Q: What is the target?

A: It is the N-terminal RCK domain of YugO, a putative potassium channel protein from Bacillus subtilis.

Q: The target sequence is: RDHIILIGWNEKTNRLLKDLQLAAPSKTVVLIDESLTEGPLIENVHFIRGHAADDGTLKRANITEAESVMITADQYKSETDADMLSVLTLLSVKGLNPLAYCIVEILTDRFVTNAERAGANQIIG

The starting binder is a nanobody: QLQLVESGGGLVQAGGSMRLSCAASRNLPFFYRGWHRQAPGKQRELVAKIFYDGTTYADSVKGRFTISRDNTKNTVYLQMNSLKVEDTAVYYCAAYDVLADEWYWGQGTQVTVSS

The predicted pose of the binder on its target:
Amino acid sequence: RDHIILIGWNEKTNRLLKDLQLAAPSKTVVLIDESLTEGPLIENVHFIRGHAADDGTLKRANITEAESVMITADQYKSETDADMLSVLTLLSVKGLNPLAYCIVEILTDRFVTNAERAGANQIIG
Amino acid sequence: QLQLVESGGGLVQAGGSMRLSCAASRNLPFFYRGWHRQAPGKQRELVAKIFYDGTTYADSVKGRFTISRDNTKNTVYLQMNSLKVEDTAVYYCAAYDVLADEWYWGQGTQVTVSS
């Protein structure tokens, strides 16, 4: 309960996870990634392989009890396709948990407004 | 966008106590929050920082200063006890966005410790 969901395994989420391990080792983290076959072997870090925009994947991550969600851009897509996916994922997250604090990475200016309208609490780029 | 508003500060006698506050304009879940200070003619230095439950203090203030936060107010506090003349400085609240690798700073508040 009150866990952190990280969507996408990459340099940004790895760096945040390292800082969380030092500062809050008992904090539960759920990592969602579509392509990774197994997650890092770290206490209180749970890995779910799946597509983050799927309600089933988000429910497996216990989205309704999540404190915050970090949506990173899919590094294997064009910037436009990554941003479209991120906004779709944000819509799914907010549909299942409107109270979660959502941080979303947006790579192109054209999708910033869409992310804001979809409920992003913070947008990084 | 992100605004940090410092409050507190002023003149205090050596041995006294003071509390500084830094309110953020929004929730900052993946930010380090902290205080740096700059005495006249010296470089700005870290005083204290907090990230989740982890705290770090400069050696010169350990045991005397305590950083804490109230997430319902998006505010961090620096409780300064047993103040010394050498603690005289402009104190800046700072926020570091871990995900964006970006620093944000308050305007600074003067703390003057008199003998």

Where do they meet?

A: The site spans a helical stretch of the target, from Lys12 to Ala23, the following loop, and strands bearing Ile4, Met70, Tyr101, Ile103 and Gln122. Numbering is sequential along each chain, not by an antibody scheme. All structures and outcomes here are computed predictions, untested by experiment.

Q: Call the best design so far the parent sequence. In the first trial, does the P29F, F31Y, Y52F variant bind more tightly or more loosely than the start?

A: More loosely, by prediction. In the binder's CDR1, Phe29 reaches beyond target Tyr101 to Glu67, Ser68 and Ile103, while position 31 still only grazes target Gln122. In CDR2, Phe52 lacks the hydroxyl that bonds to target Glu67. Hydrogen bonds to target Tyr101 and Gln122 also vanish elsewhere. These losses may outweigh the added packing, but no single swap can be blamed.

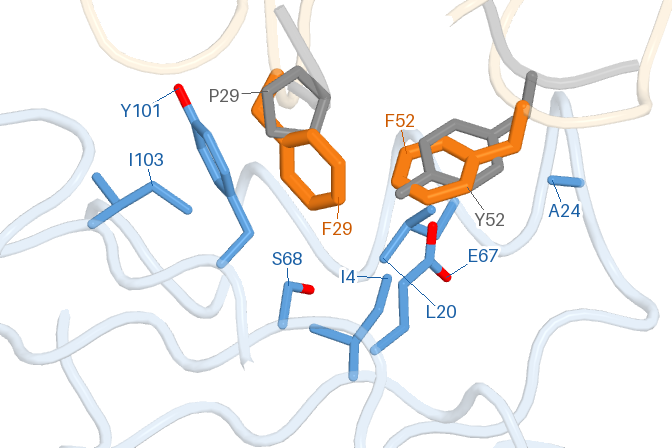
Y52F and P29F, with old side chains gray and new ones orange, beside target Ile4, Leu20, Glu67, Tyr101 and Ile103 in blue. Here and below, any dashes link polar atoms that lie close in one sampled model; some don't hold up in repeat predictions, and the text doesn't count them.

Q: True or false: R26L would favor binding.

A: False; predicted binding is about unchanged. Arg26 in the binder's CDR1 hydrogen-bonds to target Tyr101 and Gln122, whereas leucine makes no lasting contact. Those bonds appear to be worth little, perhaps because water can replace them. Arginine stays.

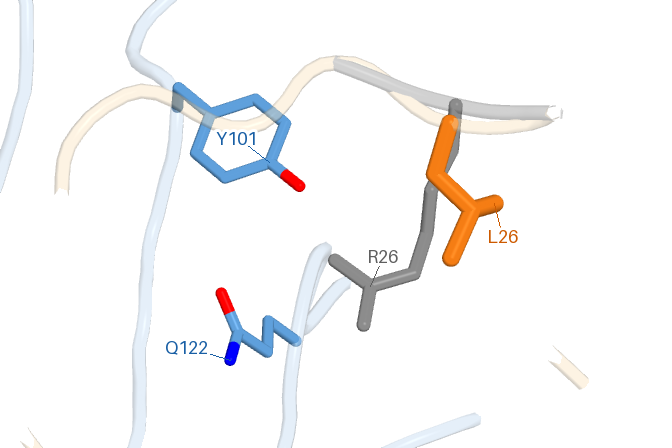
R26L beside target Tyr101 and Gln122.

Q: Is it correct that the P29I, F31Y, D53E variant outperforms the parent sequence?

A: Correct; it is predicted to, and it becomes the parent sequence. Binder Ile29 keeps proline's contact with target Tyr101 and adds the nonpolar Ile103. Binder Tyr31 hydrogen-bonds to target Gln122, which phenylalanine only brushes. In CDR2, Glu53 skims the target near Ala23, much as aspartate does. The CDR1 changes are a plausible explanation, though the swaps come together.

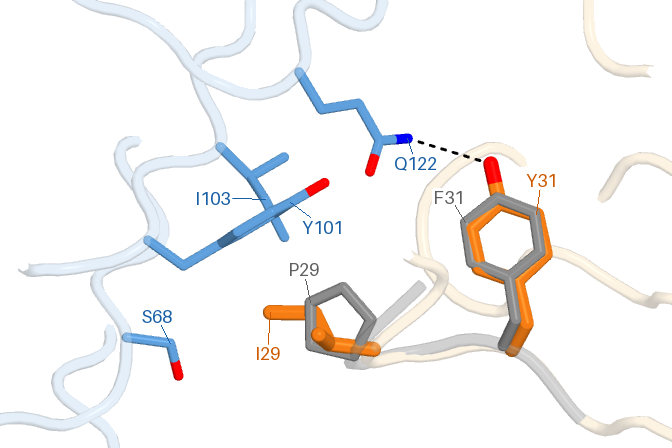
P29I and F31Y with target Ser68, Tyr101, Ile103 and Gln122.

Q: Does N27R with T55I enhance binding?

A: Yes, it enhances modelled binding, and both swaps carry forward. The contacts do not say why. Binder Arg27, like asparagine, rests against target Tyr101 and makes a backbone hydrogen bond with it. Position 55 in CDR2 has no persistent target contact as either threonine or isoleucine.

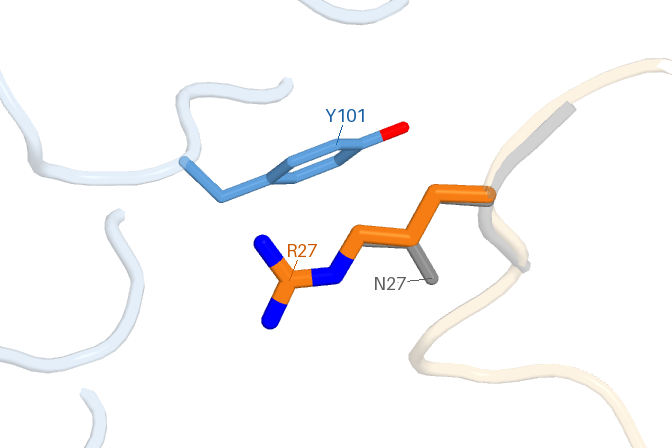
N27R beside target Tyr101.

Q: With R27N and Y31Q, is binding tighter or looser?

A: Far looser, in the prediction. Binder Asn27 keeps the backbone bond to target Tyr101 but stops packing against it, and the shorter Gln31 loses tyrosine's bond to target Gln122. CDR2 also loses its backbone bonds with target Ala23. New contacts elsewhere, including binder Leu28 against target Gln122, apparently do not compensate.

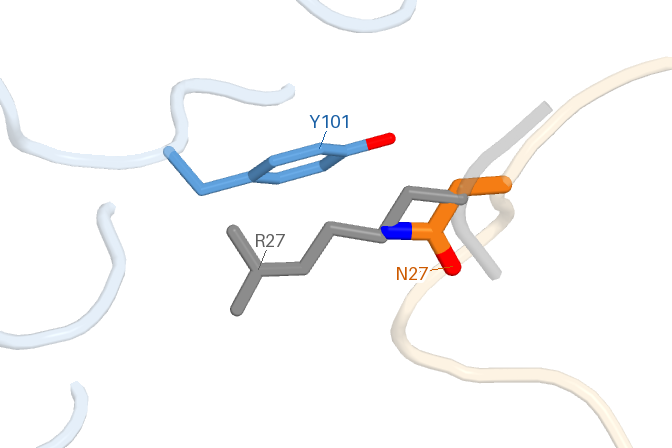
R27N with target Tyr101.

Q: True or false: combining R27L, F30V and E53F would favor binding.

A: False; it is expected to disfavor binding strongly. In the parent sequence, Arg27 holds target Tyr101, Phe30 nestles among target Ile4, Leu16 and Ile103, and Glu53 pairs its backbone with that of target Ala23. The variant cannot be placed reliably, so its contacts are unknown. Valine may be too small for that hydrophobic patch, but this trial cannot separate the swaps.

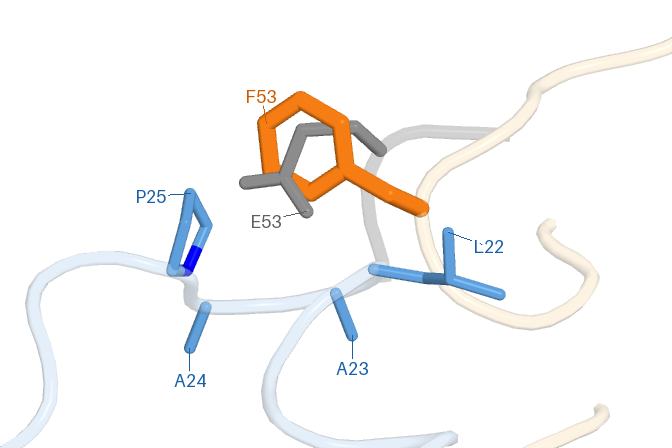
E53F near target Leu22, Ala23, Ala24 and Pro25, with the old binder overlaid on the new pose.

Q: Is it correct to say that R26T outperforms the parent sequence?

A: Incorrect; computed performance is on par, and the swap is not kept. Binder Arg26 now only brushes target Tyr101 and Gln122, so threonine, with no stable contact, probably has little to give up.

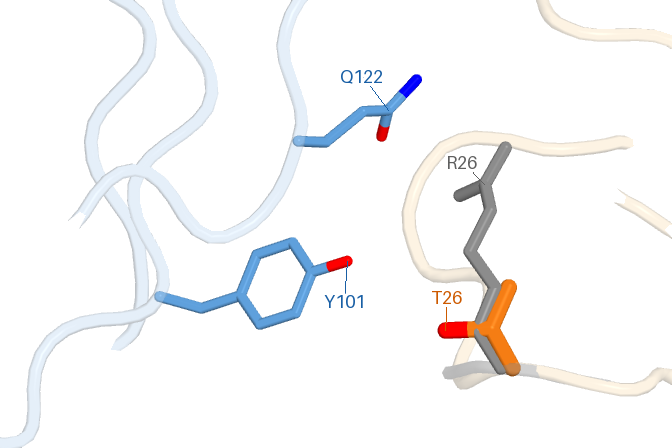
R26T beside target Tyr101 and Gln122.

Q: Does R27N with Y52M enhance binding?

A: No, it sharply reduces predicted binding. Binder Met52 still lies against target Leu20, Ala23 and Ala24 but loses Lys27, while binder Asn27 touches target Tyr101 without the backbone bond. CDR2's backbone bonds to target Ala23 go too, as does the bond from binder Asp97 to target Gln122. A flexible methionine may brace the loop less well than a ring, though its effect is not isolated.

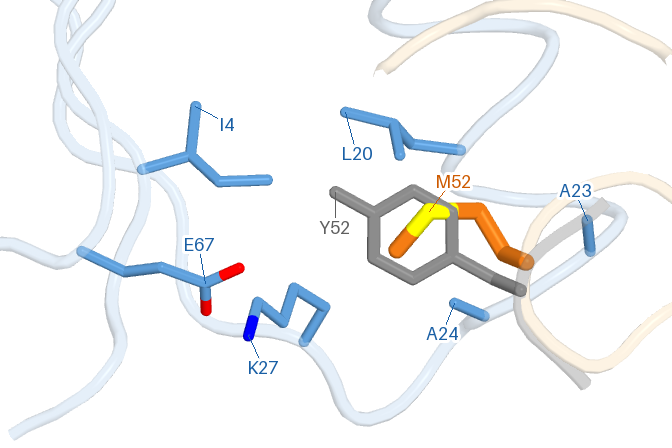
Y52M among target Ile4, Leu20, Ala23, Ala24, Lys27 and Glu67.

Q: Does the R26S, Y31T, F51I variant bind more tightly or more loosely?

A: Much more loosely, as modelled. The swaps remove the binder's lightly engaged Arg26, the Tyr31 that bonds to target Gln122, and the Phe51 ring that covers target Asp19, Leu20 and Ala23. No dependable bound arrangement emerges, so blaming the lost rings is only an inference.

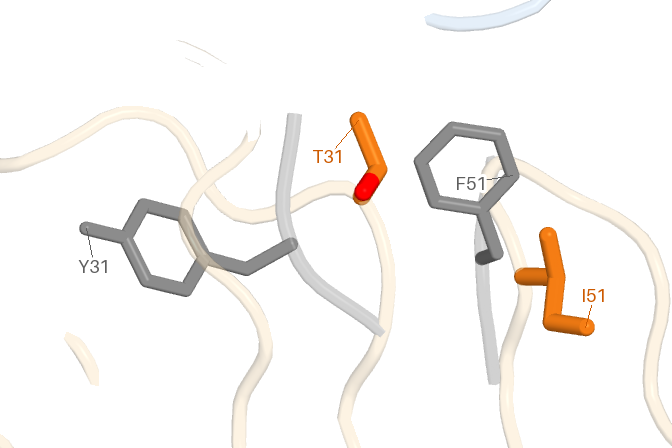
F51I and Y31T, with the old binder overlaid on the new pose.

Q: True or false: G54V would favor binding.

A: False; binding is expected to stay about level, so the parent sequence stands. In CDR2, glycine's backbone bond with target Ala23 gives way to valine packing against target Leu22 and Ala23, and binder Tyr52 loses touch with target Lys27. Gains and losses may roughly cancel.

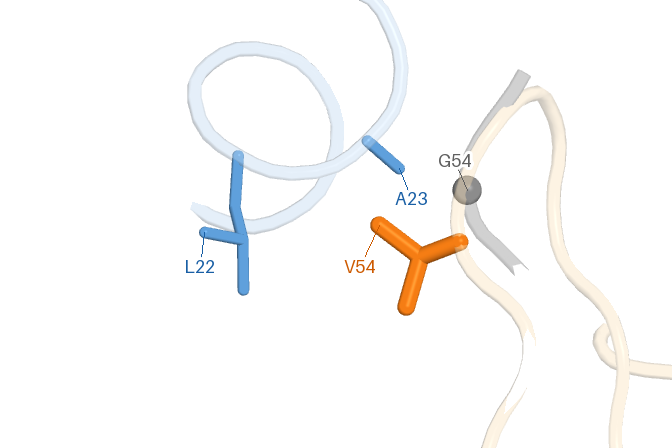
G54V beside target Leu22 and Ala23.

Q: Is it correct that G54S outperforms the parent sequence?

A: Correct, though the predicted gain is slight, and serine carries forward. Binder Ser54 leans on target Ala23 in place of glycine's backbone bond, and Tyr52 again lets go of target Lys27. Valine makes a similar trade, so the contacts leave serine's edge unexplained.

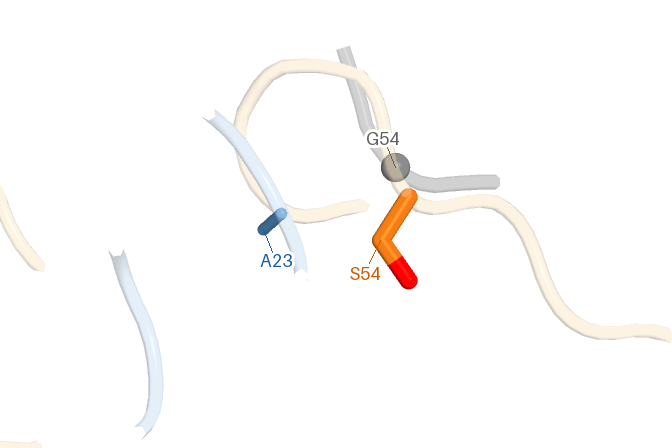
G54S beside target Ala23.

Q: Does Y31S enhance binding?

A: No, it reduces computed binding. Binder Ser31 loses tyrosine's hydrogen bond to target Gln122. Binder Arg26 picks up a bond there, but Arg27 loses its backbone bond to target Tyr101, and CDR3 loses packing against target Lys12 and Arg15. This lone swap suggests that a hydroxyl is not enough without the reach of tyrosine's ring.

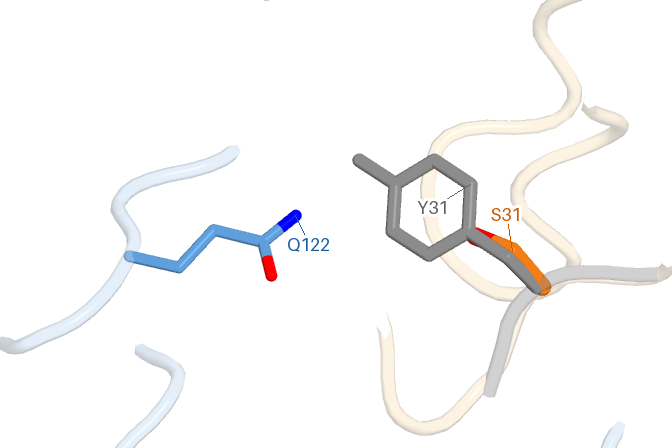
Y31S with target Gln122.

Q: Do Y32N and E53Y together make binding tighter or looser?

A: Far looser, according to the prediction. Binder Tyr32 both packs against and hydrogen-bonds to target Asp19, and asparagine does neither. Binder Tyr53 keeps the backbone bond with target Ala23 and adds contact with Ala24. Meanwhile Val98 in CDR3 loses its hold on target Arg15 and Leu16. Position 32 looks the likelier cause, but neither swap appears alone.

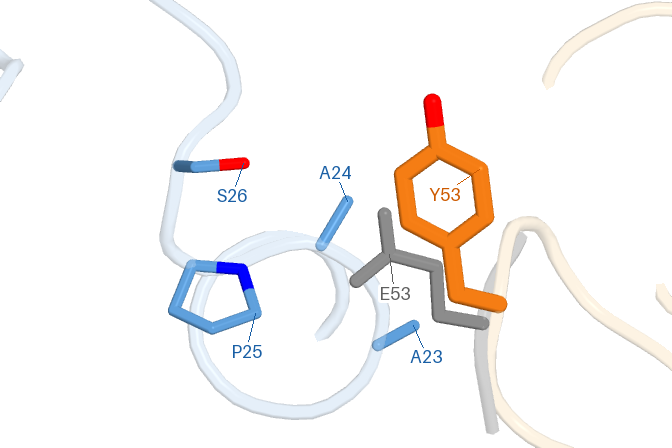
E53Y near target Ala23, Ala24, Pro25 and Ser26.

Q: True or false: R27N with Y52R would favor binding.

A: False; it heavily disfavors modelled binding. Binder position 27 keeps its contacts with target Tyr101. Binder Arg52 still touches target Leu20 and gains a salt bridge with Glu67, but it leaves Ala23 and Ala24 and brings its positive charge near target Lys27. Binder Glu53 also loses its backbone bond. Repulsion and lost packing may outweigh the salt bridge.

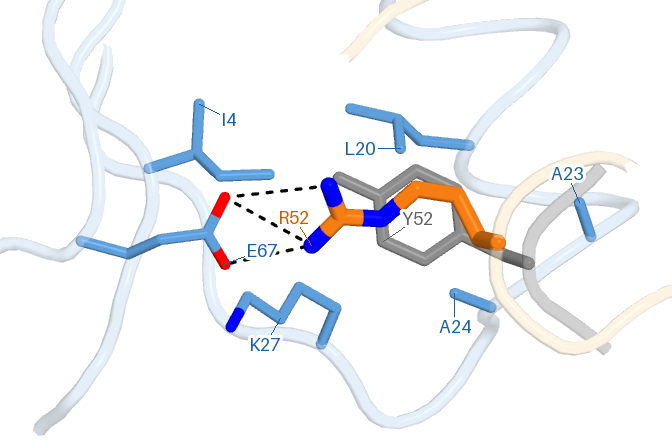
Y52R among target Ile4, Leu20, Ala23, Ala24, Lys27 and Glu67.

Q: Is it correct that R27N alone outperforms the parent sequence?

A: Incorrect; the two are predicted to be on par, and arginine stays. Either residue lies against target Tyr101 and makes the backbone bond. This points to Y31Q, Y52M and Y52R as the likely causes of the losses when paired with R27N. It also hints that T55I contributes to the earlier gain, although the backgrounds differ.

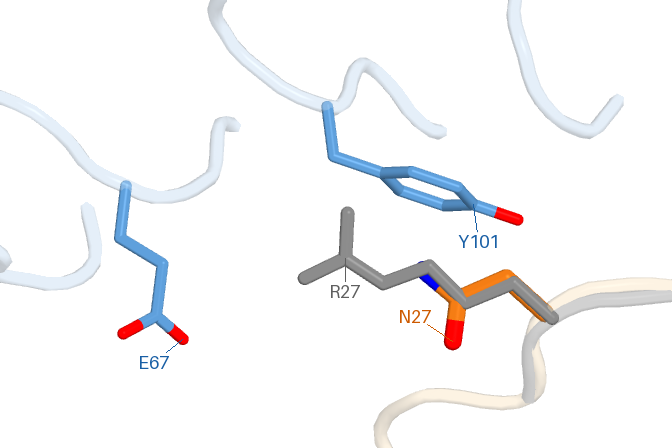
R27N beside target Glu67 and Tyr101.

Q: Does L99E enhance binding?

A: No, it reduces predicted binding. Leu99 in the binder's CDR3 sits against target Lys12, Leu16, Met70 and Ile103, with a backbone bond to Arg15. Glutamate keeps most of this and adds a backbone bond to Lys12, but loses Ile103. Binder Tyr32 also loses its bond to target Asp19. Placing a charge on this largely hydrophobic surface is probably costly.

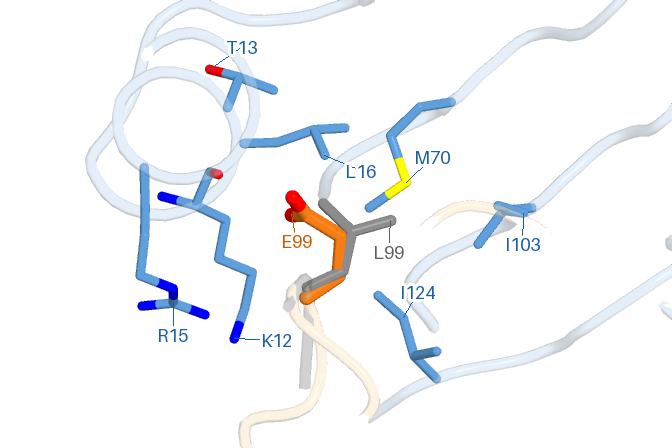
L99E among target Lys12, Arg15, Leu16, Met70 and Ile103.

Q: Which design is best overall?

A: The one carrying N27R, P29I, F31Y, D53E, G54S and T55I. It is predicted to bind far better than the start, with a confidently modelled interface.

Its sequence is: QLQLVESGGGLVQAGGSMRLSCAASRRLIFYYRGWHRQAPGKQRELVAKIFYESITYADSVKGRFTISRDNTKNTVYLQMNSLKVEDTAVYYCAAYDVLADEWYWGQGTQVTVSS

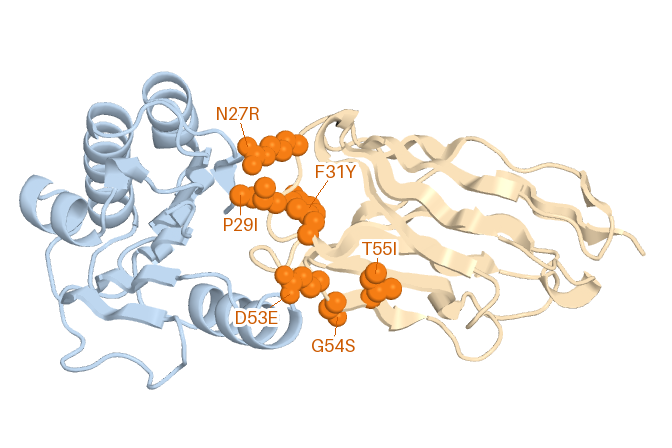
The whole final complex, with the target pale blue, the binder pale orange, and side chains that differ from the start as orange spheres.

Q: What does this target want from a binder?

A: The predictions favor a hydrophobic center, with binder Ile29, Phe30, Val98 and Leu99 covering target Ile4, Leu16, Met70, Tyr101 and Ile103. Around it they favor aromatic binder residues: Tyr31 and Tyr32 to hydrogen-bond with target Gln122 and Asp19, and Phe51 and Tyr52 to lie over target Leu20 and Ala23. Backbone bonds to target Arg15, Ala23 and Tyr101, and binder Asp97's bond to target Gln122, complete the interface.

Binder positions 26, 27 and 54 tolerate the single swaps tried, with a slight preference for serine at 54. The predictions argue most directly against a short side chain at 31 or a negative charge at 99. From combined swaps only, they also argue against removing the rings at 30, 32, 51 and 52, or putting a positive charge beside target Lys27.